The target is tRNA (guanine(46)-N(7))-methyltransferase from unclassified Xanthomonadales.

Target sequence: MRAHSKLITSAQQMIHPQLSARVLKHLRHDWQQPLHRATVTQFQRLLPILRTLDRPLLLDSGCGTGASTLTLANLHPGHWLIGVDQSALRLRRLAADGLGVHGNAILLRAELSSFWRLWVAAGWRAEKNYLLYPNPWPKAAQIGRRWHGHPVFPLLLQTAAQFELRSNWRLYVDEFALAASWLGAPVDAVAAVMIDAPLTPFERKYHDSGQTLWRVRIGAN

Starting binder: DEDDKKVEIPFPFNGNKVAVIADKEDLRLLVKPLEKAFKQGKLQPSWQKEFYKKVKKAYKKMK

All structures here are models, and all binding effects are predicted from them rather than measured.

## Round 1: positions 13, 14 and 29

The starting binder is our first template, the design to beat. It receives F to V at position 13, N to T at 14 and L to F at 29. F13 rests against target D174, A177 and L178, N14 hydrogen-bonds to D174, and L29 touches L27 and R28.

This variant loses predicted affinity. F29 keeps the leucine's partners, but V13 and T14 make no lasting contact. Losing the hold around target D174 is a plausible cause, though the substitutions are not tested separately.

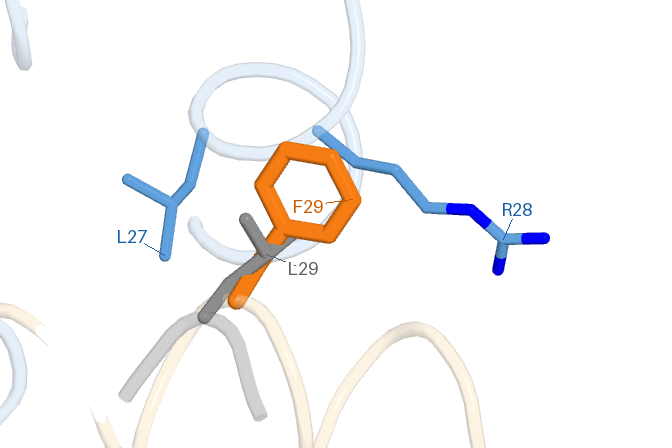
L to F at binder position 29 beside target L27 and R28, with the old side chain gray, the new one orange and target residues blue. Only one of the repeated predictions is pictured each time, with dashes for its possible hydrogen bonds; some don't hold up in repeat predictions, and the text doesn't count them.

## Round 2: position 16

The substitution is N to E at position 16, a strand residue touching target I15.

The mutant should bind about as avidly as the template. E16 adds contact with target M14 and a hydrogen bond to the I15 backbone, yet neither brings a clear benefit, so N16 stays.

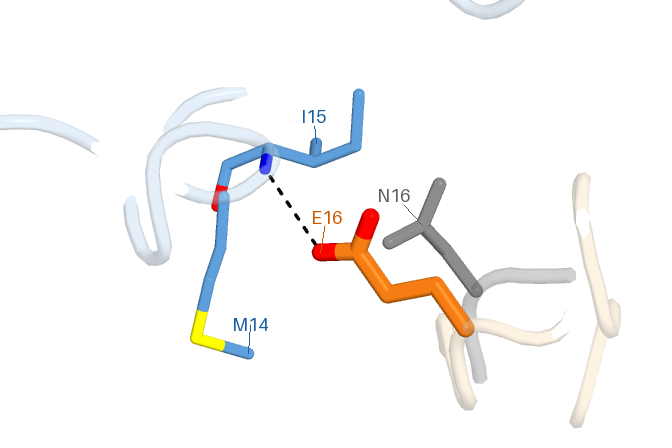
N to E at position 16, with target M14 and I15.

## Round 3: positions 33, 42 and 45

This round combines P to H at position 33, K to Y at 42 and P to L at 45. P33, in the first helix, touches target L183. In the following loop, K42 lies against target P186 and P45 grazes V187.

The variant is expected to surpass the template, and it replaces it. H33 contacts target L27 and L183 and hydrogen-bonds to the L183 backbone, which proline cannot do. Y42 stays against P186, and L45 reaches A189. Any of them could supply the gain.

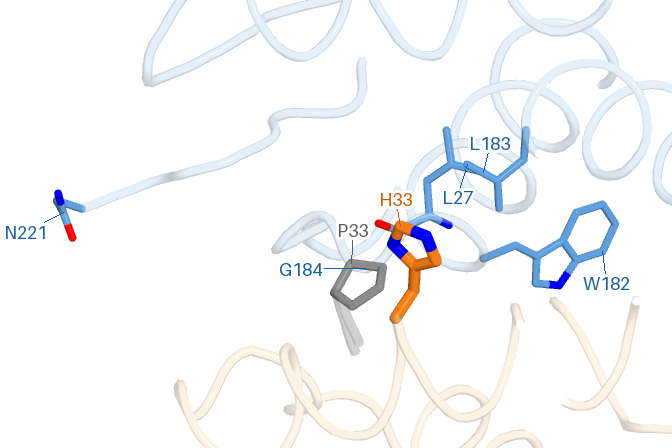
P to H at position 33, with target L27, W182, L183, G184 and N221.

## Round 4: position 30

Next comes L to K at position 30, where the first helix meets target L24 and W182.

Our calculations indicate that this strongly disfavors complex formation. No reliable bound arrangement emerges, so new contacts cannot be read. Pressing a charge against these hydrophobic side chains is probably costly.

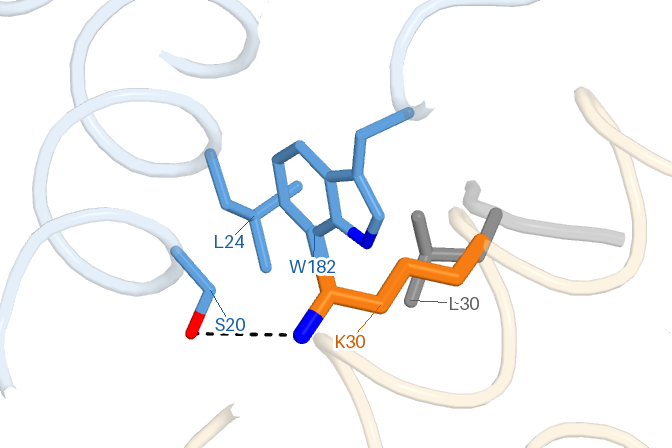
L to K at position 30, with target S20, L24 and W182.

## Round 5: position 13

The substitution is F to I at position 13, in the first strand, where the ring touches target D174 and L178.

The variant loses affinity in the model. I13 retains L178 but not D174, suggesting that a shorter, branched side chain covers too little of this target helix.

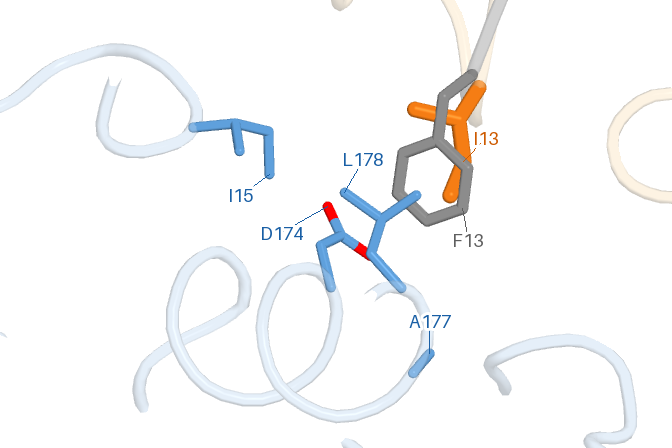
F to I at position 13, with target I15, D174, A177 and L178.

## Round 6: position 30

Here we have L to W at position 30, whose leucine contacts target L24 and W182.

The mutant should bind much as the template does. W30 keeps both partners, adds S20 and hydrogen-bonds to the W182 backbone, while binder F11 loses touch with W182. The site seems to accept bulk without rewarding it, and L30 stays.

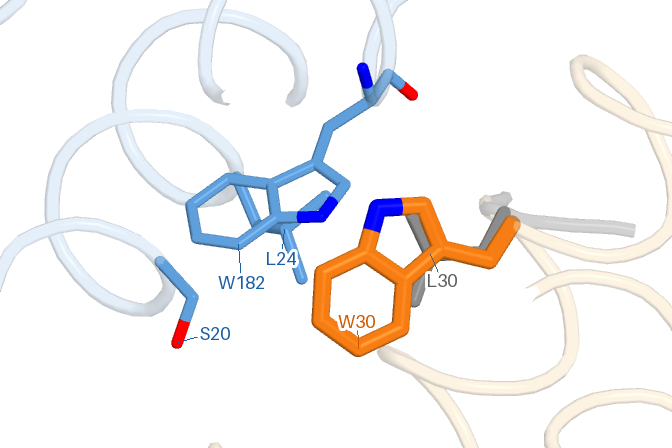
L to W at position 30, with target S20, L24 and W182.

## Round 7: position 26

The substitution is D to E at position 26, a helix residue that touches target L24 and forms a salt bridge with R28.

The variant is expected to roughly equal the template, which is retained. E26 preserves both interactions, so either acid apparently reaches the flexible arginine.

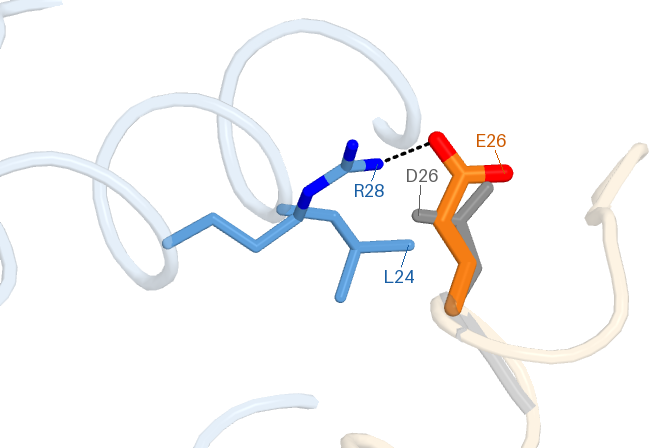
D to E at position 26, with target L24 and R28.

## Round 8: position 48

This round makes Q to E at position 48, in the second helix. Q48 hydrogen-bonds to target S181 and the V187 backbone.

Our calculations indicate an essentially neutral effect, so Q48 stays. E48 loses the V187 bond but keeps the one to S181. Its similar shape and ability to accept hydrogen bonds probably suffice.

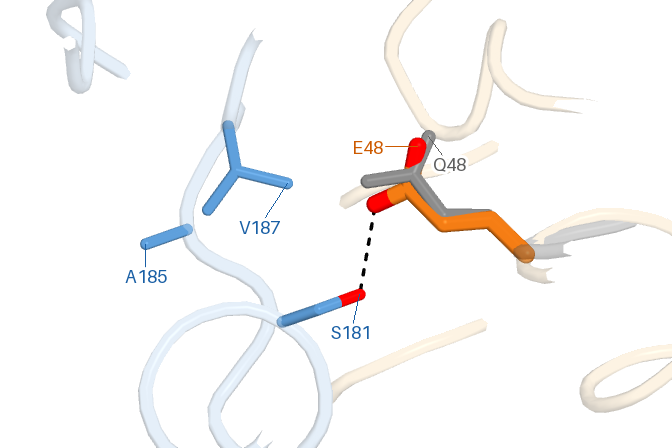
Q to E at position 48, with target S181, A185 and V187.

## Round 9: positions 25, 34 and 42

The substitutions are E to Q at position 25, L to I at 34 and Y to V at 42. E25 touches target R28, L34 brushes S181 and W182, and Y42 rests on P186.

This variant loses much of its predicted affinity. Q25 still meets R28, though without a charge, and I34 touches target G184. V42 has no stable partner. Losing the ring against P186 may matter, but the blame cannot be apportioned.

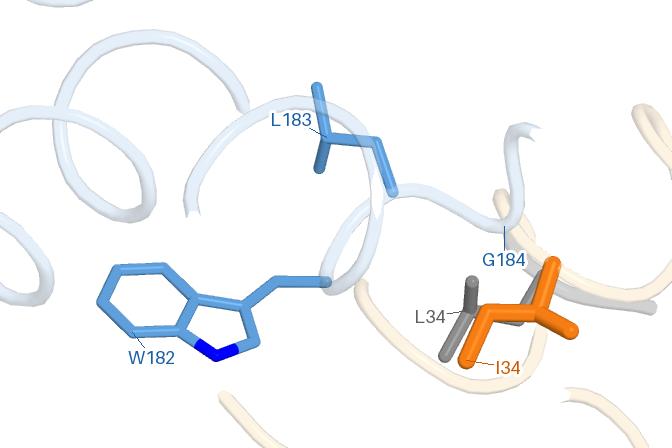
L to I at position 34, with target W182, L183 and G184 and the old binder overlaid on the new pose.

## Round 10: position 48

Now comes Q to L at position 48, the hydrogen-bonding partner of target S181 and V187.

The mutant should bind far less avidly than the template. L48 touches S181, but its side chain cannot hydrogen-bond. Since glutamate is tolerated, this site probably needs a polar tip.

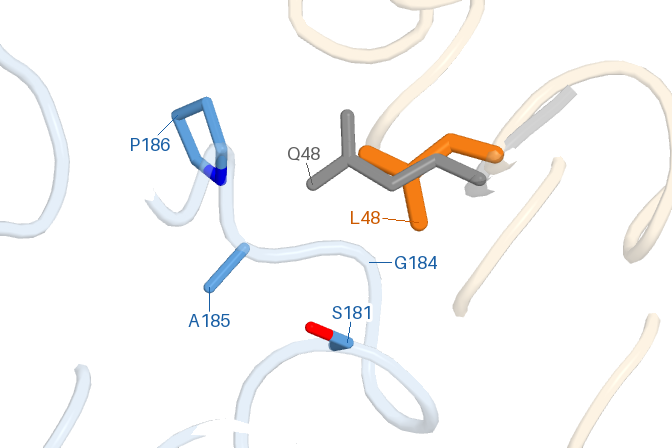
Q to L at position 48, with target S181, G184, A185 and P186 and the old binder overlaid on the new pose.

## Round 11: position 30

The substitution is L to Y at position 30, against target L24 and W182.

The variant is expected to match the template, which again stays. Y30 keeps both contacts, although binder D23 and E25 let go of target R28, and F11 of W182. With leucine, tryptophan and tyrosine comparable and lysine poor, hydrophobic surface appears to count more than exact shape.

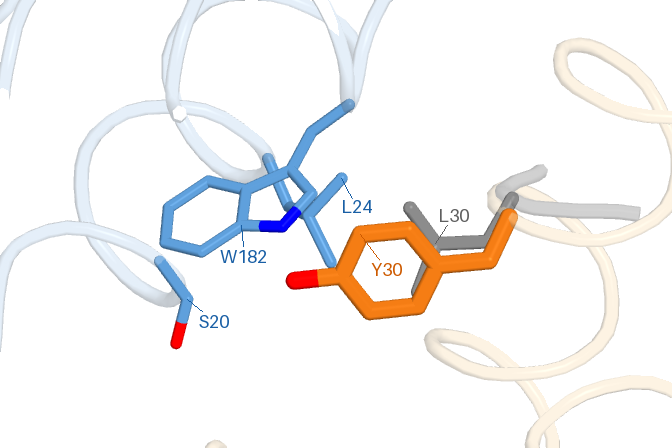
L to Y at position 30, with target S20, L24 and W182.

## Round 12: position 34

This round makes L to Q at position 34, a first-helix residue only lightly touching target S181 and W182.

Our calculations indicate that this favors complex formation, and the variant becomes the template. Q34 hydrogen-bonds to the backbone of both residues. They lie near the end of a target helix, where carbonyls often lack partners, so an amide likely satisfies groups that leucine cannot.

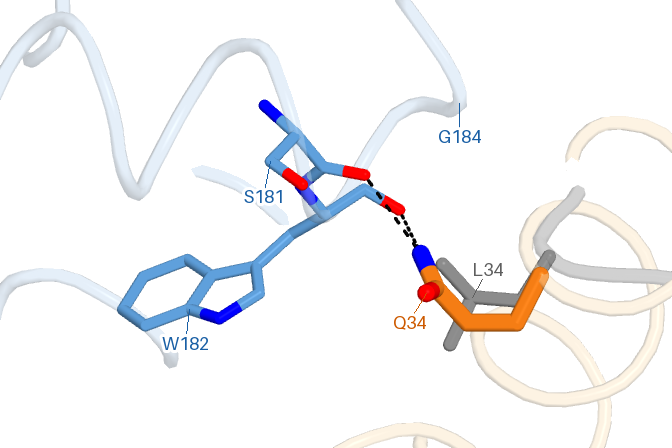
L to Q at position 34, with target S181, W182 and G184.

## Round 13: position 13

The substitution is F to L at position 13, whose ring spans target D174 and L178.

The variant loses predicted affinity. L13 touches target I15 and L178 but misses D174, as valine and isoleucine do. Hydrophobicity alone seems insufficient without the ring's reach.

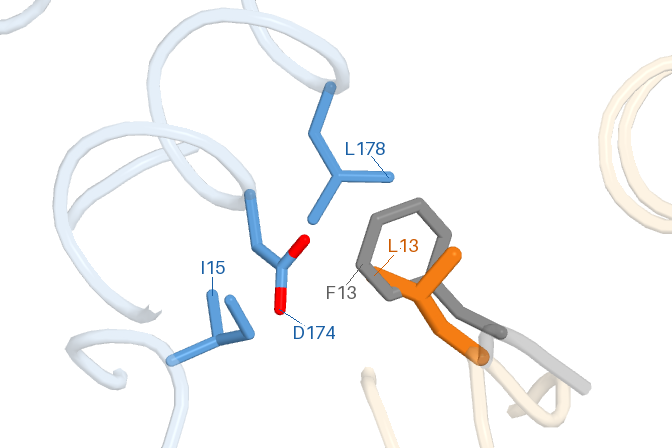
F to L at position 13, with target I15, D174 and L178.

## Round 14: positions 10, 18 and 33

This round combines P to T at position 10, V to I at 18 and H to G at 33. P10 has no regular partner, V18 touches target I15 and L178, and H33 contacts L27 and L183, bonding to the latter's backbone.

The mutant should bind about as well as the template, and it is not adopted. T10 remains uninvolved, I18 keeps only I15, and G33 merely skims target G184. The contacts do not explain this tolerance, but it suggests H33 is not essential.

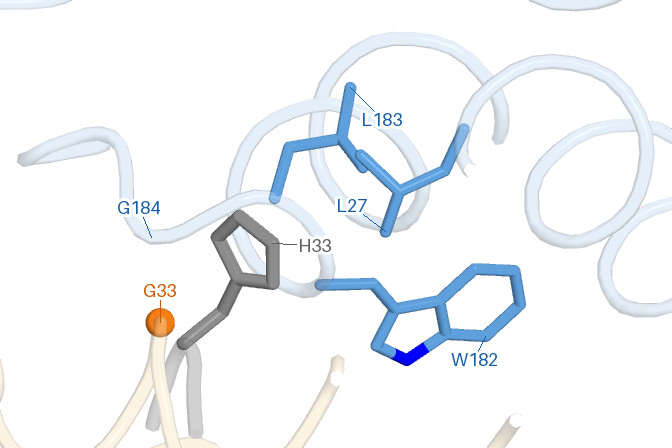
H to G at position 33, with target L27, W182, L183 and G184.

## Round 15: positions 42, 45 and 47

The substitutions are Y to H at position 42, L to Q at 45 and W to Y at 47. Y42 touches target P186, L45 touches A189, and W47 touches L178 and S181.

The variant is expected to equal the template, which is kept. H42 retains P186, and Y47 only L178. Q45 lies along target V187 to A189 and bonds to the V187 backbone, while binder Q48 trades its bonds for one to the A185 backbone. Gains and losses may cancel.

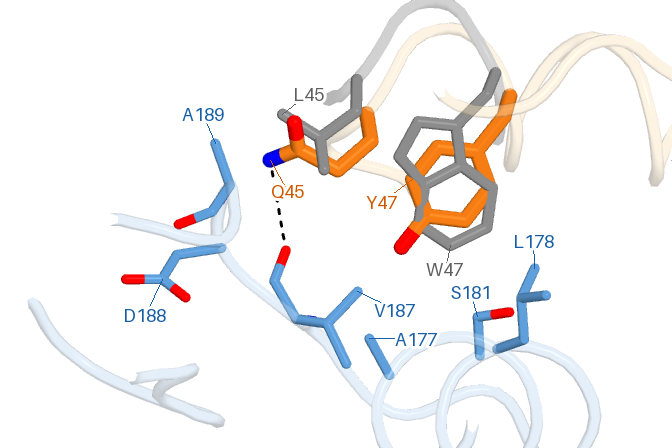
L to Q at position 45 and W to Y at 47, with target A177, L178, S181 and V187 to A189.

## Round 16: positions 18, 25 and 48

Here we have V to P at position 18, E to L at 25 and Q to R at 48. V18 contacts target I15 and L178, E25 meets R28, and Q48 bonds to S181 and V187.

Our calculations indicate that this combination strongly disfavors complex formation, and the binder cannot be placed with confidence. Proline may disrupt its strand, leucine removes a charge near R28, and arginine may be too long. No single cause is established.

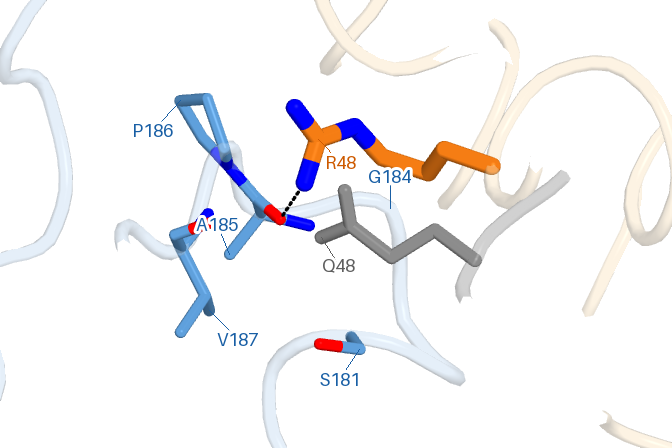
Q to R at position 48, with target S181 and G184 to V187.

## Round 17: positions 21, 42 and 45

The substitutions are I to V at position 21, Y to F at 42 and L to A at 45. I21 grazes target S20, Y42 rests on P186, and L45 touches A189.

The variant suffers a large loss of predicted affinity. V21 brushes target S20 and L24, while F42 keeps P186 and adds A161, A185, G219 and A220. A45 makes no lasting contact, and binder Q48 loses its V187 bond. A weakened hold on this target loop may outweigh the additions.

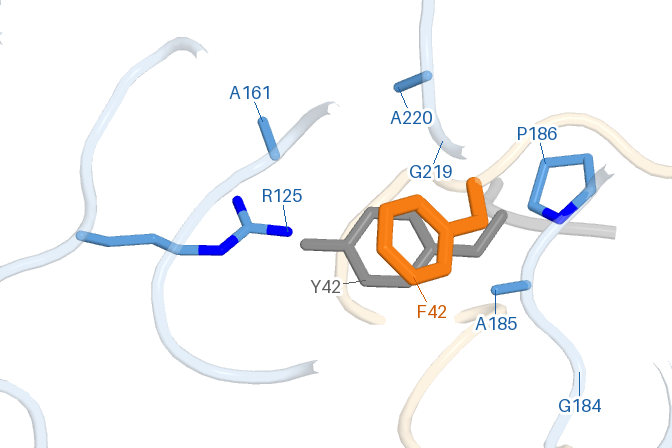
Y to F at position 42, with target R125, A161, G184 to P186, G219 and A220 and the old binder overlaid on the new pose.

## What the predictions favor

The best design comes from round 12 and carries H33, Q34, Y42 and L45. Its interface is modelled with confidence, and it is predicted to bind far better than the starting binder.

Final binder: DEDDKKVEIPFPFNGNKVAVIADKEDLRLLVKHQEKAFKQGYLQLSWQKEFYKKVKKAYKKMK

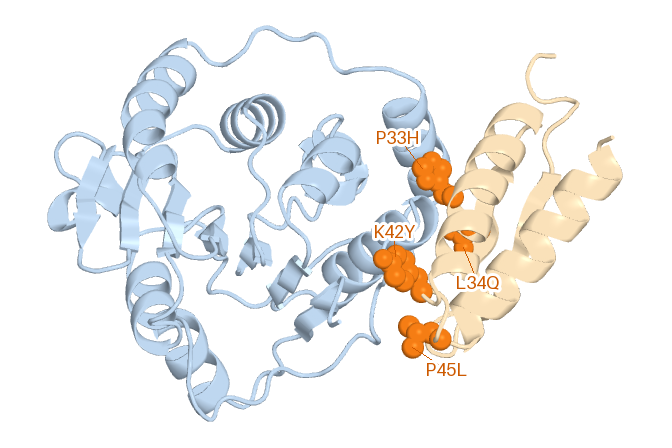
The final complex, with the target pale blue, the binder pale orange and side chains that differ from the start as orange spheres.

The predictions favor hydrophobic cover over target L24, L178 and W182. Binder position 13 prefers phenylalanine to smaller aliphatic residues, while position 30 accepts leucine or a large aromatic but not lysine. Binder F11, V18, V20, W47 and F51 complete this surface, though none is tested alone.

Around target S181, the models favor polar side chains: glutamine at binder position 34, and glutamine or glutamate, but not leucine, at 48. Either acid at 26 pairs with target R28. More tentatively, tyrosine or histidine at 42 and leucine or glutamine at 45 suit the target loop from P186 to A189, and shrinking those side chains is best avoided.